# A minibinder against a Paeniclostridium sordellii SCP domain

A tryptophan at the very end of the chain marks this site on an SCP domain-containing protein from Paeniclostridium sordellii. Around it lie loops that mix aromatic and acidic side chains. The structures and binding effects described here are all calculated, and none is measured.

Target sequence: MSGLSQETFNALNAFRQANGVAPLAYSSSEQSRANAQAEYNARTKTFGHDFDQISLGSGVADAQAYINQWANSEGHKNSMLDEMNTRGAVSVYKDSEGNYFVVASFGYDW

Starting binder, 91 residues: PSRKLRRIASKFMEKMKKDKEVRKQAEKILDVLEDAEENYNEETREAFVEVLREVIGDDEDLVVTKEDLDDEEEARKFAKFLKKRVEKVLK

Modelled complex:
Amino acid sequence: MSGLSQETFNALNAFRQANGVAPLAYSSSEQSRANAQAEYNARTKTFGHDFDQISLGSGVADAQAYINQWANSEGHKNSMLDEMNTRGAVSVYKDSEGNYFVVASFGYDW
Amino acid sequence: PSRKLRRIASKFMEKMKKDKEVRKQAEKILDVLEDAEENYNEETREAFVEVLREVIGDDEDLVVTKEDLDDEEEARKFAKFLKKRVEKVLK
Repeated sequence: MSGLSQETFNALNAFRQANGVAPLAYSSSEQSRANAQAEYNARTKTFGHDFDQISLGSGVADAQAYINQWANSEGHKNSMLDEMNTRGAVSVYKDSEGNYFVVASFGYDW
Repeated sequence: PSRKLRRIASKFMEKMKKDKEVRKQAEKILDVLEDAEENYNEETREAFVEVLREVIGDDEDLVVTKEDLDDEEEARKFAKFLKKRVEKVLK
């Protein structure tokens, strides 16, 4: 996990805790899902996501900016704060043009 | 849980959150999930499949079958999981 990916995962958990939701446990399988999606998004210049993920594109290397951007969308905010998710990871992929493709990936146990 | 069950859960909850007609059926949906959780058998499994199909609707890339729920332990856990999430949406 890159430093920016780690910082963004930490910022995601800080956002959850600030809103009364337990932090996500780090998941290597969710990291793999997030990496695959972020790399795909960068290669195809898209901002889609697989199930139980959220994504964004950005021109800056700023973990808090990514969290704030998601928080400004009610759907993405609800995904970040869903207490039924117990595991997760974040991938930040920078393309050759300086664009960042960010994916947060969520998992749960039942 | 399997990748397919996770896809089903995600789509099911999307519909619960966004579709008013689905939410009108919430009592029926919760009863089916509770029955599957408490008394898993062929009848409750079939009802569970039907509810998943009704809520998810038409999606040629995500077709729910009885075989998706043939593992009793996993199916009961899945029913419990969905029941809890549906209850949260309805608050």

The binder faces the target with helices 1 and 5. Each step mutates the current lead, the best design so far, and is judged against it.

## Around the terminal tryptophan and Met84

The first step is A9V, in helix 1, where alanine only grazes the target's Tyr108 and Trp110. With A9V, the binder may well bind much more avidly, by prediction, and this variant becomes the current lead. Valine rests against Trp110, and the binder's Pro1 reaches Tyr108. The small branched side chain probably fills space that alanine leaves empty.

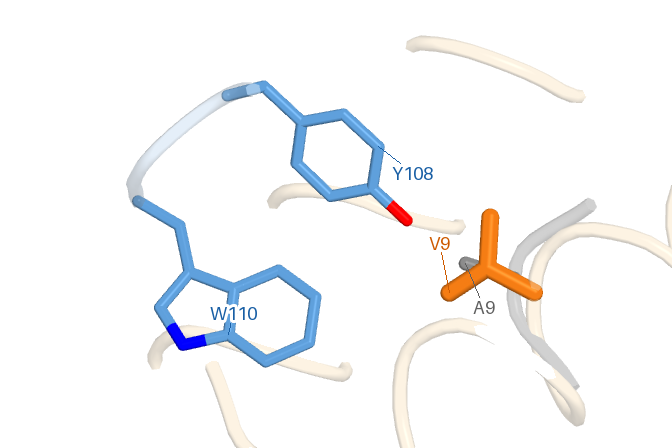
A9V beside the target's Tyr108 and Trp110, with the old side chain gray, the new one orange and target residues blue. Only one of the repeated predictions is pictured each time, with dashes for its possible hydrogen bonds; the discussion ignores those that don't recur across predictions.

Arg85, in helix 5, forms a salt bridge with the target's Asp82 and lies against Met84. If we introduce R85F, the prediction is much looser binding, and arginine stays. No reliable pose emerges, but a rigid ring may be ill suited to this partly polar edge.

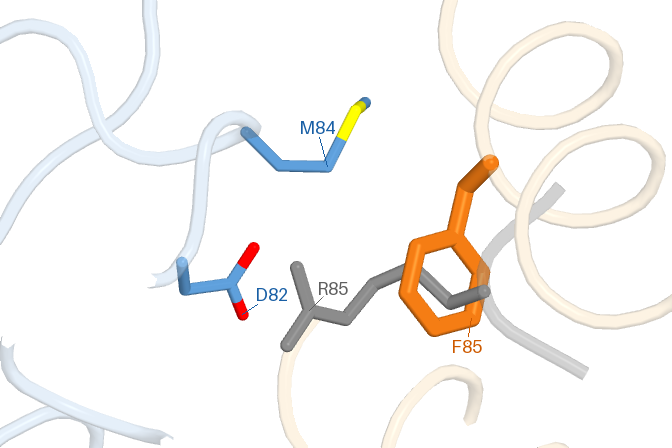
R85F with the target's Asp82 and Met84.

V9F+E72T replaces the valine touching the target's Trp110 and a helix 5 glutamate with no consistent target contact. The pair makes predicted binding far weaker and is dropped. The binder cannot be placed with confidence. Crowding by phenylalanine is plausible, although the two effects cannot be separated.

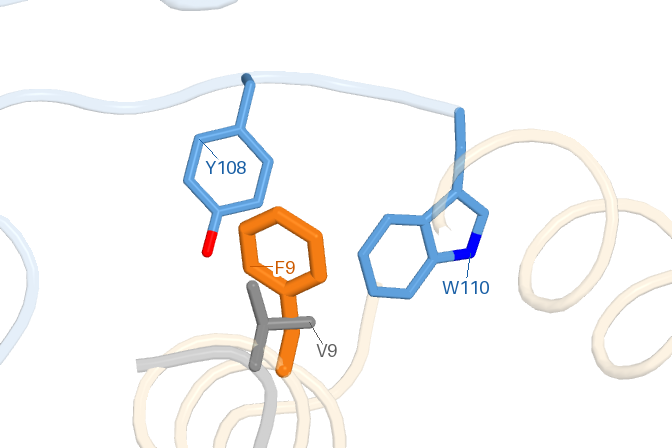
V9F with the target's Tyr108 and Trp110.

F78M+R85Q changes two helix 5 residues: Phe78, which touches the target's Trp110, and Arg85, which meets Asp82 and Met84. Computed affinity improves, and both mutations enter the current lead. Met78 keeps the Trp110 contact, while Gln85 stays against Met84 without the salt bridge. Elsewhere, the binder's Val9 gains Tyr108 and Ser10 hydrogen-bonds to Asp52, while Pro1 and Lys84 lose contacts. Flexible side chains may let the helices settle better, but neither mutation can be credited alone.

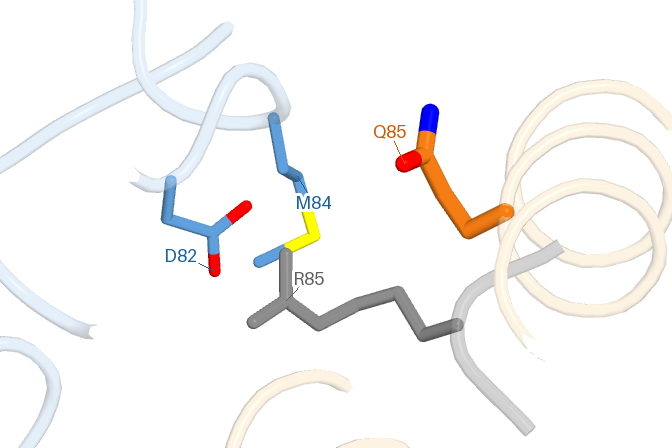
R85Q with the target's Asp82 and Met84.

## Helix 1 and the aromatic and acidic loops

S10I replaces the serine now hydrogen-bonded to the target's Asp52. Versus the current lead, it is predicted to bind far worse, so serine remains. Isoleucine presses against Phe51 and Asp52, and the binder's Met13 loses touch with Met84. Covering a carboxylate with hydrocarbon while removing its hydrogen-bond partner is probably costly.

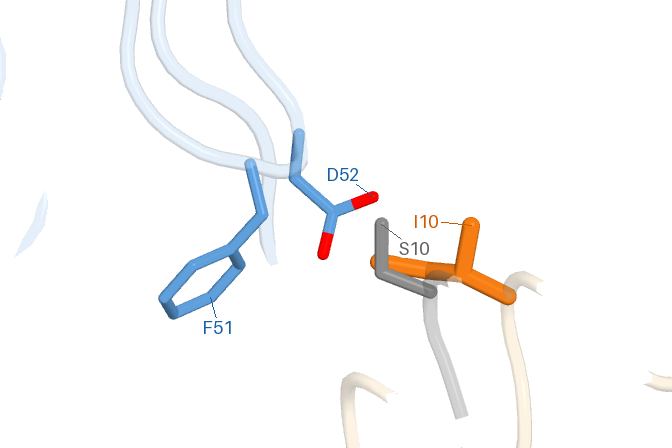
S10I with the target's Phe51 and Asp52.

The binder's Leu5 leans on the target's Trp110. Engineered into the current lead, L5M leaves modelled binding about the same and is not adopted. Methionine makes the same contact, though the binder's Glu74 no longer nestles against the ring. Either hydrophobic side chain seems adequate.

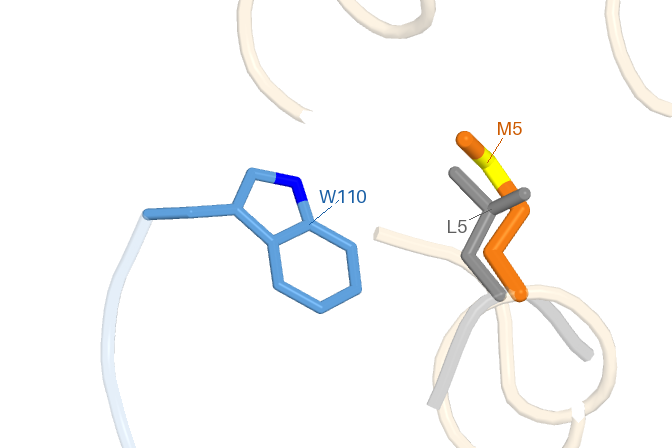
L5M with the target's Trp110.

R3T+R6E alters two arginines that touch the target's Phe51. Arg3 also pairs with Asp50. Arg6 pairs with Glu30 and Asp52 and hydrogen-bonds to the Phe106 backbone, but sits near the positive Arg33 and Arg87. With R3T+R6E, the binder is expected to bind much less avidly, and the pair is discarded. Thr3 keeps only Phe51. Glu6 gains a salt bridge to Arg87 and contacts with Tyr108, yet lies near Glu30 and Asp52, where repulsion may outweigh those gains. The share due to each mutation is unresolved.

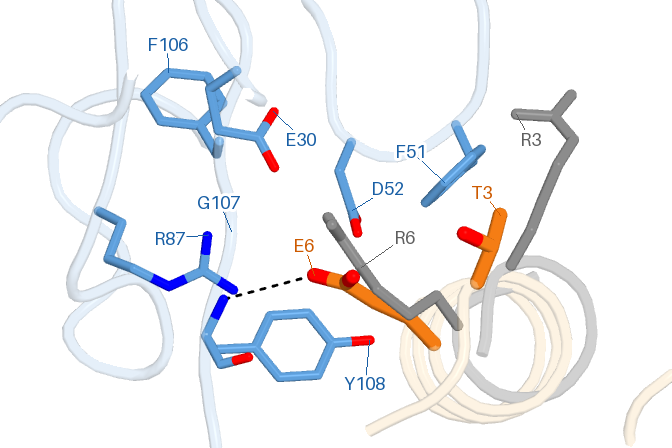
R3T+R6E with the target's Glu30, Phe51, Asp52, Arg87 and Tyr108.

R6Y addresses the same Arg6, with its mix of salt bridges and like-charged neighbours. If we introduce it, the model shows tighter binding, and the variant becomes the current lead. Tyrosine lies against the target's Phe51, Tyr108 and Trp110 and hydrogen-bonds with Arg87, Asp109 and the Tyr108 backbone. The binder's Ser10 also gains hydrogen bonds to Tyr108. A neutral ring with a hydroxyl probably suits a patch that is aromatic and carries both charges.

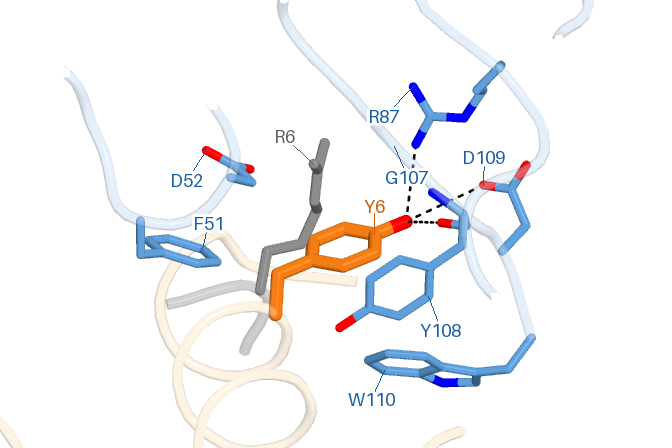
R6Y with the target's Phe51, Arg87, Tyr108, Asp109 and Trp110.

## The flanks of Trp110 and the Met84 patch

Glu74, in helix 5, both touches and hydrogen-bonds to the target's Trp110. E74L makes predicted binding much weaker and is set aside. There is no dependable pose to inspect, but leucine cannot form that hydrogen bond, which is a likely cause.

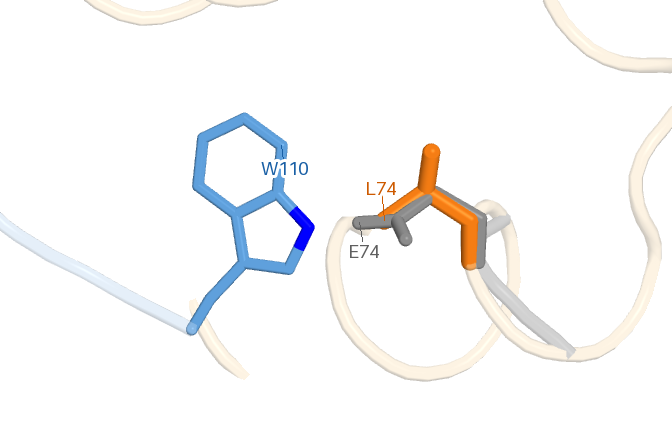
E74L near the target's Trp110, with the variant overlaid on the earlier design's pose.

L5K puts a charge in place of the leucine resting on the target's Trp110. Computed affinity worsens sharply, so leucine stays. Lysine only brushes Tyr108 and Trp110, and the binder's Tyr6 loses its hydrogen bond to Asp109. Since methionine is tolerated, the position appears to need hydrophobic cover for the ring.

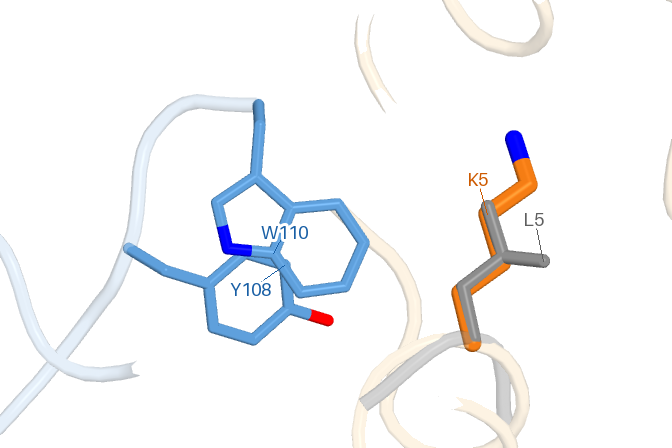
L5K near the target's Tyr108 and Trp110, with the old binder overlaid on the new pose.

E74I again replaces the glutamate hydrogen-bonded to the target's Trp110, now with a β-branched residue. Versus the current lead, it is modelled to bind far worse and is not kept. The pose is again uncertain, and the shared result suggests that hydrophobic bulk cannot replace this polar contact.

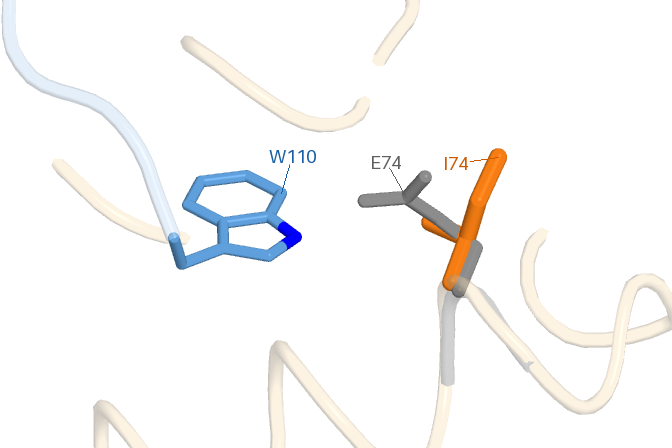
E74I near the target's Trp110, with the variant overlaid on the earlier design's pose.

Met13, in helix 1, touches the target's Met84. Engineered into the current lead, M13L loosens predicted binding, so methionine is retained. Leucine still reaches Met84, but the backbones of the binder's Tyr6 and Ser10 lose hydrogen bonds to Tyr108. The shorter, branched side chain may shift how the helix sits.

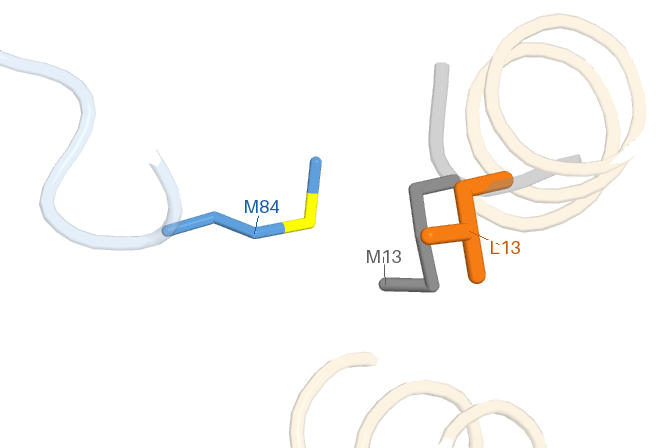
M13L with the target's Met84.

R7A+F81K changes Arg7, which touches the target's Phe51, and Phe81, which spans Met84, Tyr108 and Trp110 from helix 5. With this pair, the binder is expected to bind far less avidly, and neither mutation is kept. No credible pose is obtained. A charge within that hydrophobic cluster is a likely liability, though trimming Arg7 may contribute.

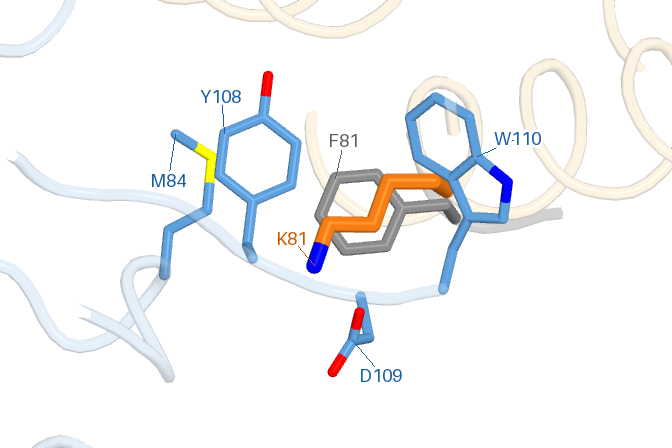
F81K with the target's Met84, Tyr108, Asp109 and Trp110.

## The Phe51 loop

The binder's Arg3 forms salt bridges with the target's Asp50 and Asp52, touches Phe51 and lies near Arg33. If we introduce R3I, predicted binding holds roughly steady, and the current lead is unchanged. Isoleucine keeps only Phe51, and the binder's Tyr6 and Ser10 lose some hydrogen bonds while Lys77 gains Trp110. Relief from repulsion by Arg33 may help offset the lost salt bridges.

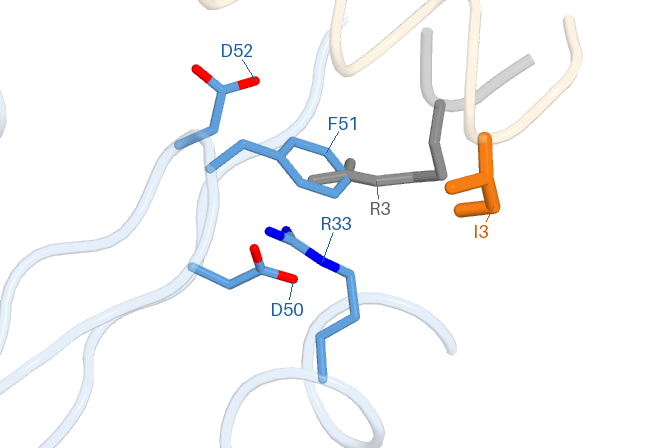
R3I with the target's Arg33, Asp50, Phe51 and Asp52.

R3Y places a ring at the same arginine, beside the target's Asp50, Phe51 and Asp52. It makes computed binding much weaker and is rejected. Tyr3 touches Phe51, while the binder's Tyr6 trades hydrogen bonds with Arg87, Asp109 and the Tyr108 backbone for ones with Asp52 and the Phe106 backbone. Isoleucine also removes the charge, so the likelier cause is the ring displacing Tyr6.

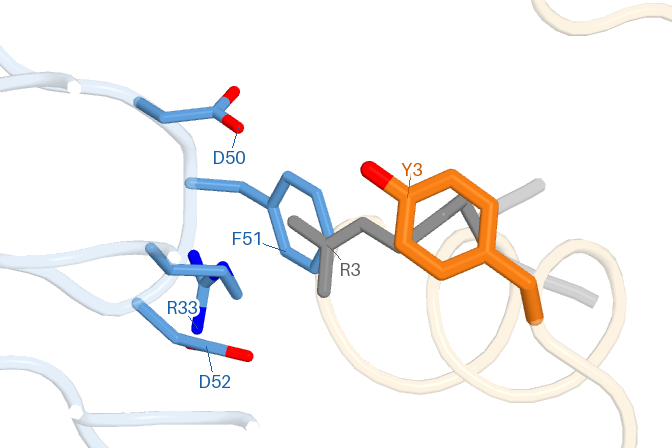
R3Y with the target's Arg33, Asp50, Phe51 and Asp52.

## The Tyr108 to Trp110 segment

V9F+M78F changes Val9, which touches the target's Tyr108 and Trp110, and Met78, which touches Trp110. Modelled affinity worsens greatly, and the pair is dropped. Both rings reach Trp110, and Phe9 also meets Tyr108 and Met84. However, the binder's Met13 loses Met84, and the Tyr6 and Ser10 backbones lose hydrogen bonds to Tyr108. The added bulk may prop helix 1 away, though neither mutation is tested alone here.

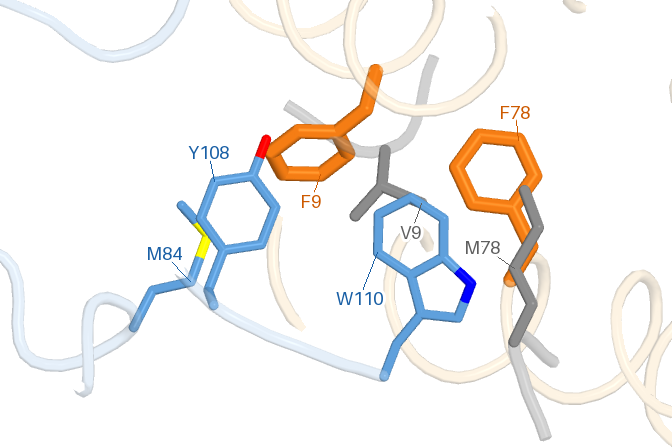
V9F+M78F with the target's Met84, Tyr108 and Trp110.

E74A shortens the glutamate that touches and hydrogen-bonds to the target's Trp110. Versus the current lead, it is predicted to bind far worse, and glutamate stays. Alanine scarcely reaches the ring, and the binder's Tyr6 loses its hydrogen bonds to Arg87 and Asp109. Alanine, leucine and isoleucine all lack a polar group, which points to the hydrogen bond as the important feature.

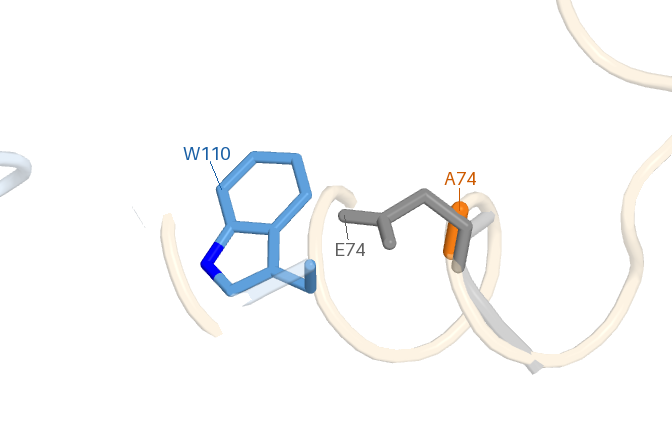
E74A near the target's Trp110, with the old binder overlaid on the new pose.

Y6E replaces the tyrosine that lies among the target's Phe51, Tyr108 and Trp110 and bonds to Arg87 and Asp109. Engineered into the current lead, it greatly loosens predicted binding and is not adopted. Glutamate pairs with Arg87 and keeps a backbone hydrogen bond to Tyr108, but loses the aromatic contacts and sits near Glu30. The salt bridge seems poor compensation.

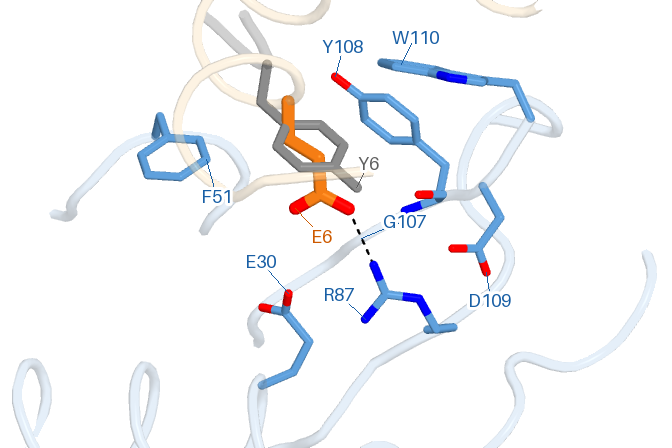
Y6E with the target's Glu30, Phe51, Arg87, Tyr108, Asp109 and Trp110.

## The complex as a whole

The best design overall carries R6Y+A9V+F78M+R85Q. It is predicted to bind far better than the starting binder, with a confidently modelled interface.

Final sequence: PSRKLYRIVSKFMEKMKKDKEVRKQAEKILDVLEDAEENYNEETREAFVEVLREVIGDDEDLVVTKEDLDDEEEARKMAKFLKKQVEKVLK

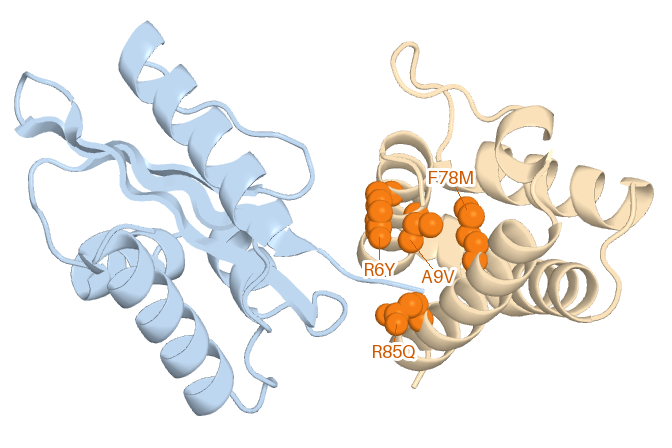
The final complex, with the target pale blue, the binder pale orange and side chains that differ from the start as orange spheres.

The predictions favor a binder that surrounds the target's Trp110 with hydrophobic side chains: leucine or methionine at position 5, valine at 9, and Met78 and Phe81, although these last two are tested only in pairs. Glu74 supplies a hydrogen bond to the same residue. Tyrosine at 6 links Phe51 to the target's terminal segment, serine at 10 offers a small polar partner for Tyr108, and Met13 and Gln85 cover Met84. Position 3 accepts arginine or isoleucine.

The predictions disfavor lysine at 5, glutamate at 6, nonpolar replacements at 10 or 74, leucine at 13, tyrosine at 3 and phenylalanine at 85. Phenylalanine at 9 and lysine at 81 are also suspect, on the evidence of paired mutations. Overall, they favor close aromatic packing and well-placed hydrogen bonds over extra bulk or salt bridges.